Changing a nanobody against a putative bacterial endonuclease

The binder covers a surface of its target, a putative bacterial endonuclease, that takes in one face of a helix, neighbouring strands and the loop at the end of the chain. The binder is a nanobody of 122 residues, and it reaches this surface with its three binding loops, CDR1, CDR2 and CDR3.

Target sequence: MKTSYVYILTNKYRTTFYIGITSELTKRIAEHQLGKGSLFTAKYNLKYLIYYEEFLDIQQAIKREKQLKSWKKDWKIDLVKKKNPELKTIELI

Starting nanobody: QVQLQESGGGLVQAGGSLRLSCAASGNLSNILFMGWYRQAPGKERELVAGIRVLGREIYADSVKGRFTISRDNAKNTVYLQMNSLKPEDTAVYYCAVKKLAPGVGVGVEFYWGQGTQVTVSS

Backbone model:
């Protein structure tokens, strides 16, 4: 059984947020940091991880990803702030 | 949980070589860093060398050119080859793993081995 992650990236100024899903969180975030994650995240420098949720069931992760993608920006920010009030980057290094 | 077992320390004369090993077991997903720190008596624990995500190596300036970090992914083991050893390298060497915390959040966890003594005599 492979763990799945729903994660949130943002830019330097915390004005734009990207919702992603992966089974290999650290590898995927490192790819985003190198500009190799997606065309959208590379174009807008969305490379700073600020939040993640772990799932043992990929179908629940997919459902959560779709839910978060449908949310208004302020709702995403409120979610993250419950655990990360300053929207600080989770440092990979 | 991650368990770390170091080996390979000992007594060596200045100019000599040692190879440290650290075998990791347990939950090894989402590792950010695996490598070595050291602590001499009366000093703070300091980074020596390690391997970060995507295989990127990092070294303290004091050991560049003398120490080499490597990893055997099949054995979940990192090695520190220490050449041209100096008395200043005398310390307890600790294997360390940094990884993302499980669950919902923003956390990082650190795991340390028990340490292995390296003593370099002049």
């Amino acid at each position: 059984m492979k763990t799945s992650y729903v994660y949130i990236l943002t830019n330097k100024y915390r004005t734009t947020f990207y919702i992603g899903i992966t089974s290999e969180l650290t590898k995927r975030i490192a790819e985003h940091q190198l500009g190799k994650g997606s065309l959208f995240t590379a174009k807008y420098n969305l490379k700073y991880l600020i939040y993640y949720e772990e799932f043992l069931d990929i179908q629940q992760a997919i459902k959560r990803e779709k839910q978060l993608k449908s949310w208004k920006k302020d709702w995403k920010i409120d979610l993250v702030k419950k655990k990360n009030p300053e929207l600080k980057t989770i440092e990979l290094i | 949980q991650v368990q770390l077992q170091e080996s390979g320390g000992g007594l060596v004369q200045a100019g000599g070589s040692l190879r440290l090993s650290c075998a990791a077991s347990g939950n090894l997903s989402n590792i950010l860093f695996m490598g070595w720190y050291r602590q001499a008596p009366g000093k703070e624990r300091e980074l020596v060398a390690g391997i970060r995500v995507l295989g990127r190596e990092i070294y303290a300036d004091s050991v560049k050119g003398r120490f080499t970090i490597s990893r055997d992914n099949a054995k979940n083991t990192v090695y520190l080859q220490m050449n041209s050893l100096k008395p200043e390298d005398t310390a307890v060497y600790y294997c360390a793993v940094k990884k993302l915390a499980p669950g919902v959040g923003v956390g990082v966890e650190f795991y340390w081995g028990q340490g292995t003594q390296v003593t370099v005599s002049s």

Residues are numbered sequentially along each chain, without an antibody numbering scheme. All structures and binding effects here are computed, and it would take experiments to confirm them. Each trial changes the running best, which at first is the starting nanobody.

1. Q: In CDR2, the binder's R52 rests against the target's last residue, I93. What does R52K do? A: Predicted binding is about the same, and the change is not kept. Lysine also lies against I93, probably because both side chains offer a similar hydrocarbon stem.

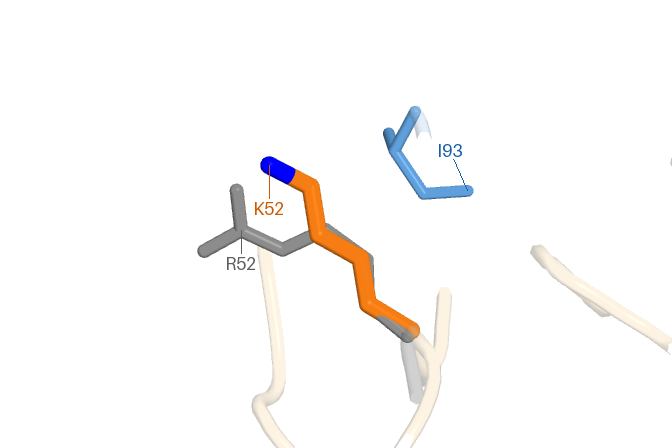
R52K beside target I93, with the old side chain in gray, the new one in orange and the target in blue. In every panel, a dashed line is a polar contact in that particular model; the text counts only contacts that most of the models share.

2. Q: The backbone of G103 in CDR3 hydrogen-bonds with target E54, including its main chain. How does G103S fare? A: It is predicted to weaken binding, so glycine stays. The variant has no reliable modelled placement, but the loop may need glycine's small size or backbone freedom to meet the target strand.

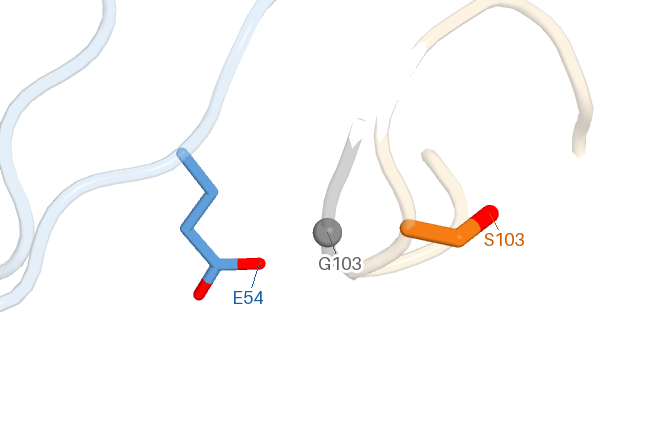
G103S beside target E54.

3. Q: L32 in CDR1 touches target T26 and L92. What follows from L32R? A: The variant is expected to be a weaker binder and is set aside. Its contacts are uncertain, though a long, charged side chain plausibly suits this partly nonpolar spot less well than leucine.

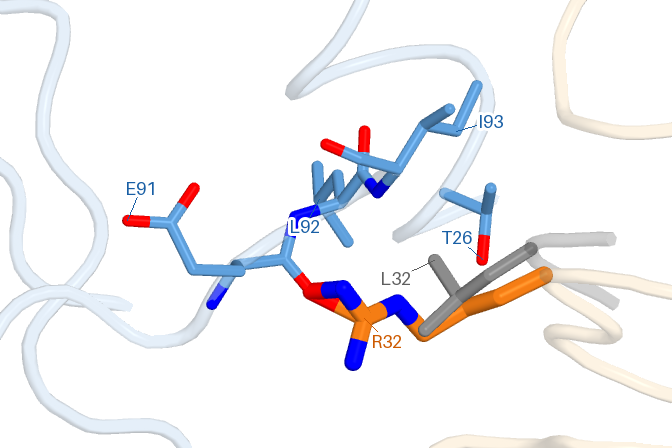
L32R with target T26, E91, L92 and I93.

4. Q: N30 in CDR1 hydrogen-bonds to target Y5 and lies against both Y5 and T26. What is the effect of N30L? A: It is predicted to strengthen binding and enters the running best. Leucine gives up the hydrogen bond, keeps both neighbours and also reaches target L25. The added nonpolar contact appears to outweigh the lost bond.

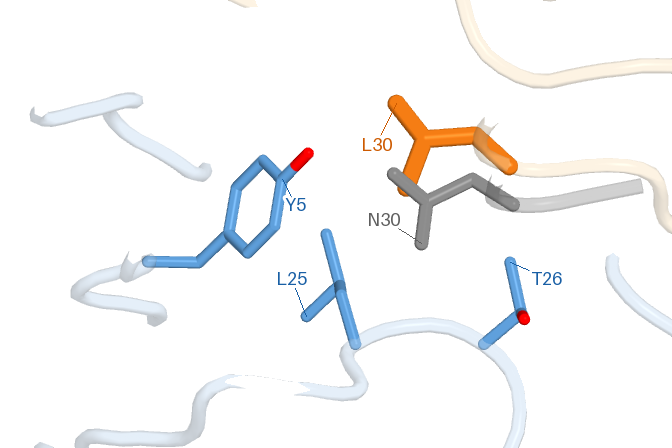
N30L with target Y5, L25 and T26.

5. Q: L54 in CDR2 sits on A30 of the target helix. What happens with L54V? A: Expected binding hardly moves, and leucine stays. The shorter valine still covers A30, which may be enough here, although the binder's neighbouring V53 loses its own contact with that residue.

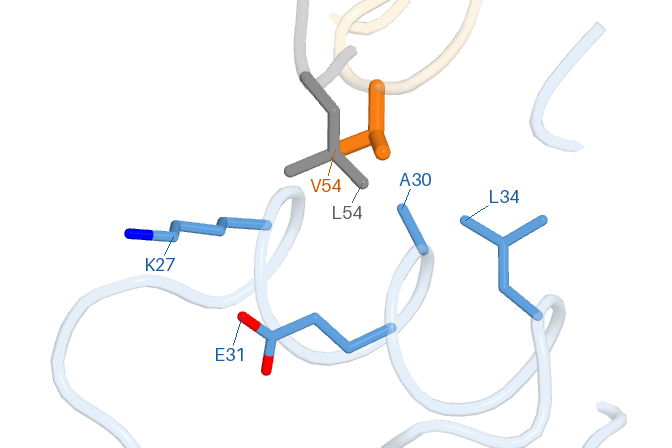
L54V with target K27, A30, E31 and L34.

6. Q: The binder's L30 contacts target Y5, L25 and T26, while G105 in CDR3 shares a main-chain hydrogen bond with target Y52. What do L30V and G105S do together? A: They are predicted to destabilize the complex greatly, and both are dropped. No dependable structure emerges. Valine may fall short of leucine's reach, and serine may crowd the backbone pairing, but their effects cannot be separated.

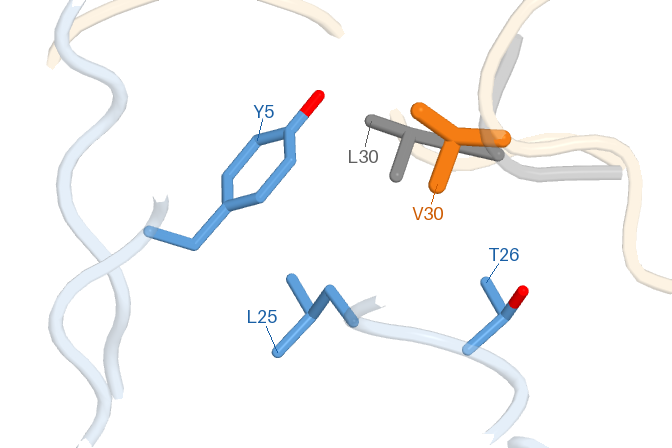
L30V, laid onto the earlier design's pose, with target Y5, L25 and T26.

7. Q: The binder's R52 lies against target I93, and P102 in CDR3 grazes target E54. How does R52F with P102K compare? A: This variant is predicted to bind more weakly and is not kept. Its placement is uncertain. A rigid ring may fit poorly beside I93, or losing proline may loosen CDR3.

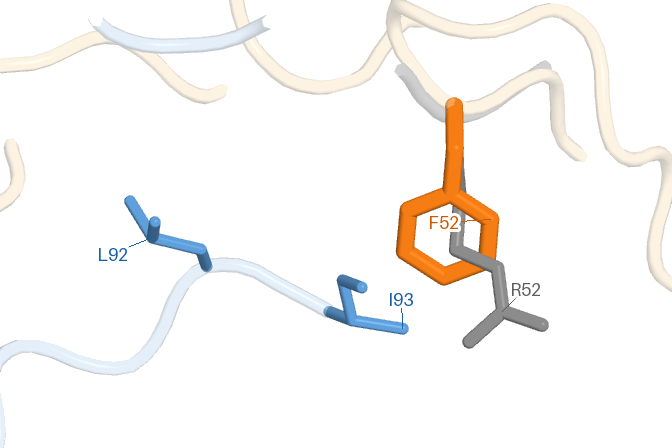
R52F, laid onto the earlier design's pose, with target L92 and I93.

8. Q: In CDR3, G103 hydrogen-bonds with target E54, and G107 lightly brushes target Y52 and I90. What comes of G103Q with G107A? A: Weaker binding is predicted, so both glycines remain. The new contacts cannot be assigned. The result fits the preference for glycine at 103 suggested by trial 2, although alanine at 107 could contribute.

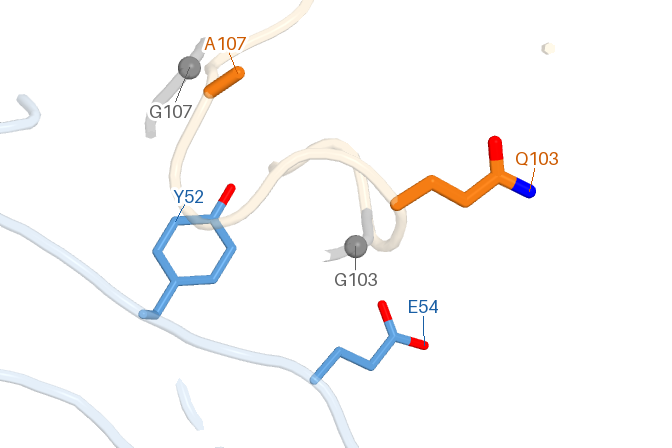
G103Q and G107A, laid onto the earlier design's pose, with target Y52 and E54.

9. Q: The binder's L30 meets target Y5, L25 and T26, and the backbone of A101 in CDR3 hydrogen-bonds to target Y52. What about L30N with A101P? A: The pair is predicted to weaken binding and is discarded. There is no trustworthy view of its contacts, but undoing trial 4 could account for the loss. Proline also restricts the backbone and removes its amide hydrogen, with an unknown effect here.

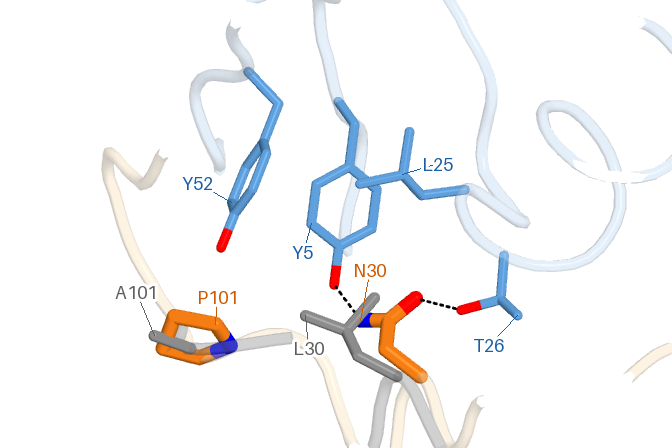
L30N and A101P with target Y5, L25, T26 and Y52.

10. Q: In CDR1, L30 rests on target Y5, L25 and T26, while I31 only skims T26. What do L30I and I31T bring? A: The result is expected to be a weaker binder, and the running best stands. With its position on the target unresolved, the reasons are tentative: isoleucine branches nearer the backbone than leucine and may fit less well, while threonine may alter how the loop is supported.

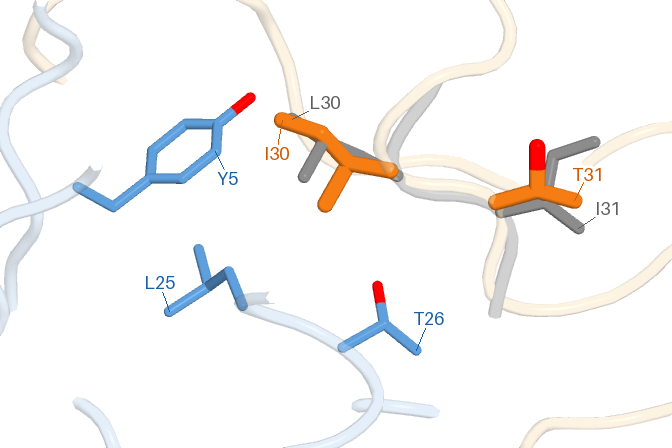
L30I and I31T with target Y5, L25 and T26.

11. Q: R56 in CDR2 makes only glancing contact with target L34. How does R56K fare? A: The variant is predicted to bind more tightly and becomes the running best. Lysine keeps the positive charge but has no persistent contact with the target in this model, so the contacts do not explain the gain.

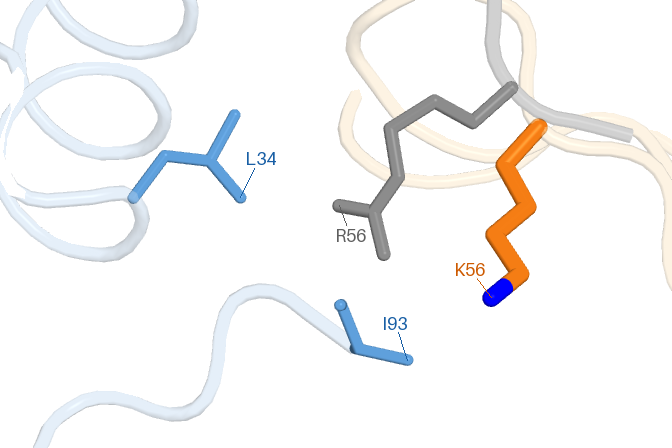
R56K with target L34 and I93.

12. Q: The binder's L30 touches target Y5, L25 and T26, and its G105 pairs with the backbone of target Y52. What follows from L30A with G105P? A: A large weakening of binding is predicted, and neither change is kept. The model settles on no clear arrangement. Alanine removes most of leucine's nonpolar surface, and proline cannot donate a backbone hydrogen bond, so either or both could be responsible.

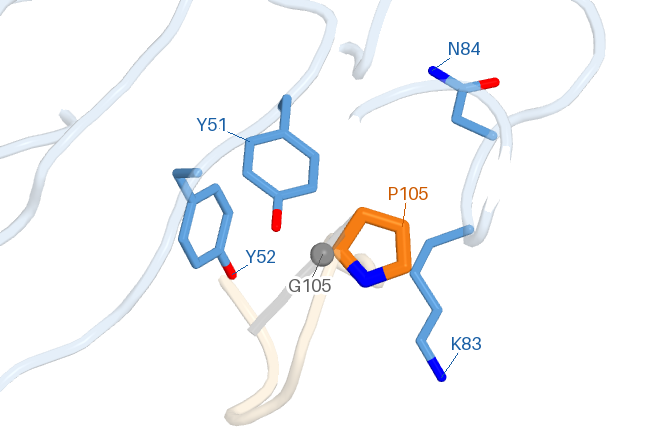
G105P with target Y51, Y52, K83 and N84.

13. Q: L100 in CDR3 sits where the target's helix residues L25 and T26 meet its strand residue Y52. What does L100F do? A: It is predicted to destabilize the complex severely, so leucine stays. The variant cannot be placed with confidence. Since phenylalanine is also nonpolar, the likely problem is the size and flat shape of its ring.

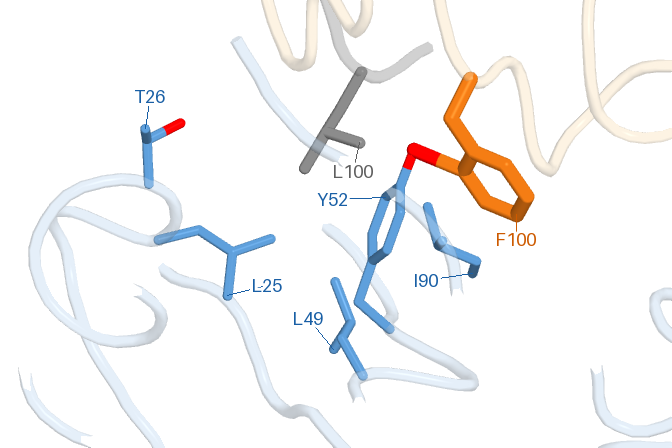
L100F with target L25, T26, L49, Y52 and I90.

14. Q: S29 in CDR1 just reaches target Y5. What is the effect of S29N? A: Predicted binding is essentially unchanged, and serine is retained. Asparagine brushes target T3 as well as Y5, but such light contacts probably add little.

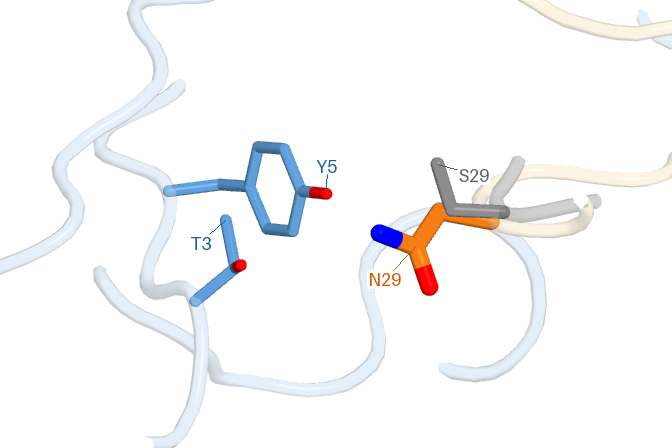
S29N with target T3 and Y5.

15. Q: The binder's L100 lies against target L25, T26 and Y52. How does L100Y compare? A: The variant is expected to be a much weaker binder and is set aside. Its contacts are unresolved. Tyrosine and phenylalanine both fare badly, which points to the shared ring more than to tyrosine's hydroxyl group.

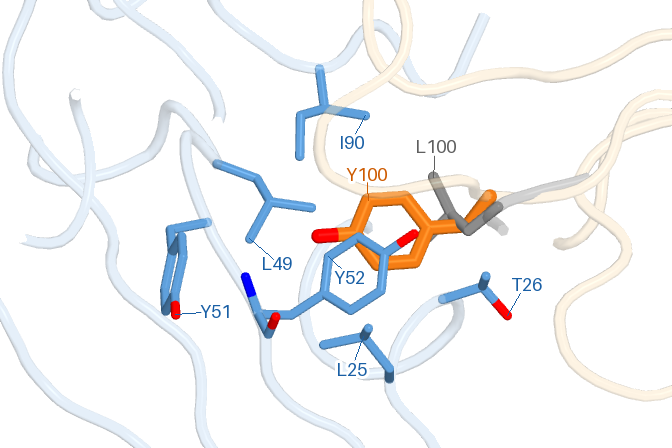
L100Y, laid onto the earlier design's pose, with target L25, T26, L49, Y51, Y52 and I90.

16. Q: In CDR2, R52 contacts target I93 and L54 contacts target A30. What happens with R52L and L54V together? A: They are predicted to stabilize the complex, and both join the running best. The binder's L52 touches target L92 as well as I93, and V54 touches target K27 as well as A30. Elsewhere, the binder's K98 gains a hydrogen bond to the backbone of target E91, its L100 reaches target I90, and its V53 leaves target A30. L54V alone made little difference in trial 5, so leucine's match to the nonpolar chain end is a plausible cause, though R52L is not tested alone.

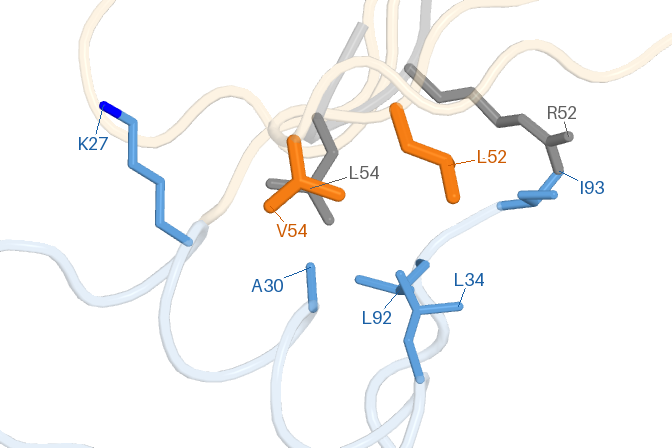
R52L and L54V with target K27, A30, L34, L92 and I93.

17. Q: In CDR3, V106 rests on target I50, N84 and I90, while F110 has no lasting contact with the target. What do V106P and F110R bring? A: Tighter binding is predicted, and both are carried forward. P106 keeps valine's partners and adds target Y51 and K83, and the binder's V104 also gains K83. R110 only grazes target I93. Proline may fill this patch while steadying the loop, but the trial cannot divide the credit between the changes.

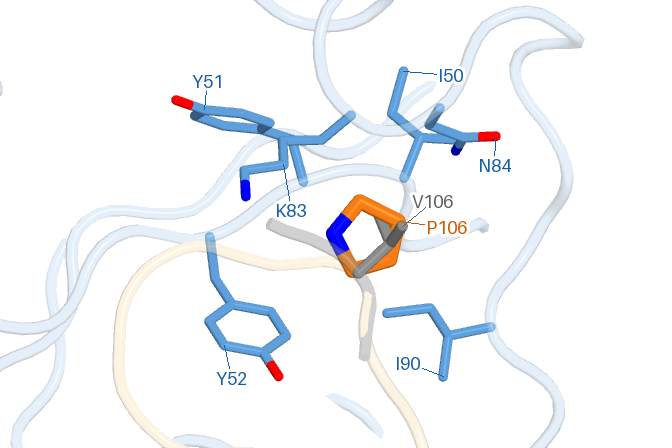
V106P with target I50, Y51, Y52, K83, N84 and I90.

18. Q: The binder's L52 covers target L92 and I93, and the backbone of its G107 hydrogen-bonds to target Y52. What comes of L52V with G107N? A: The variant is predicted to bind about as well as the running best and is not adopted. Valine keeps only I93, N107 preserves the backbone bond, and the binder's I31 loses a backbone hydrogen bond to target T26. Position 107 thus seems able to take a side chain, at least in this pairing.

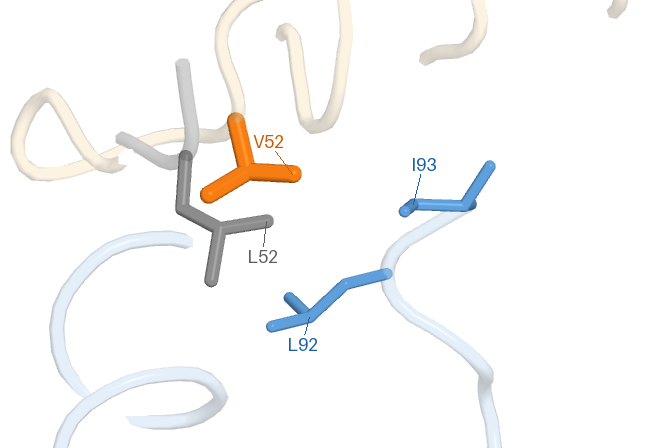
L52V with target L92 and I93.

The overall best is the design from trial 17, carrying N30L, R52L, L54V, R56K, V106P and F110R. It is predicted to bind far more tightly than the starting nanobody, with moderate confidence in the modelled interface.

Final nanobody: QVQLQESGGGLVQAGGSLRLSCAASGNLSLILFMGWYRQAPGKERELVAGILVVGKEIYADSVKGRFTISRDNAKNTVYLQMNSLKPEDTAVYYCAVKKLAPGVGPGVERYWGQGTQVTVSS

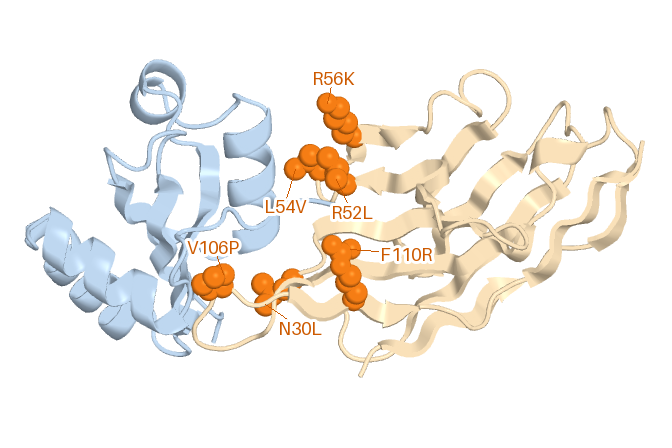
The whole final complex, with the target in pale blue, the binder in pale orange and side chains that differ from the start as orange spheres.

The predictions favor a CDR3 that runs closely along the target strand, with backbone hydrogen bonds from binder positions 101, 103, 105 and 107 to target Y52 and E54. Glycine is preferred at 103 and is the safer choice at 105, although replacements there come only alongside changes at 30. Around these bonds, the binder's L100 fits between helix and strand, V104 and P106 supply compact nonpolar surface, and K98 bonds to the backbone at the target's chain end.

In the other loops, the predictions favor leucine at 30 against target Y5 and T26, leucine over arginine at 32, and aliphatic side chains at 52 and 54, facing target L92 and I93 and the helix respectively. Lysine is preferred to arginine at 56 and touches target L34 in the final model, though the reason for its benefit is unclear. The predictions argue against aromatic rings at 100, against giving up leucine at 30, and against adding side chains where the binder's backbone pairs with the target's.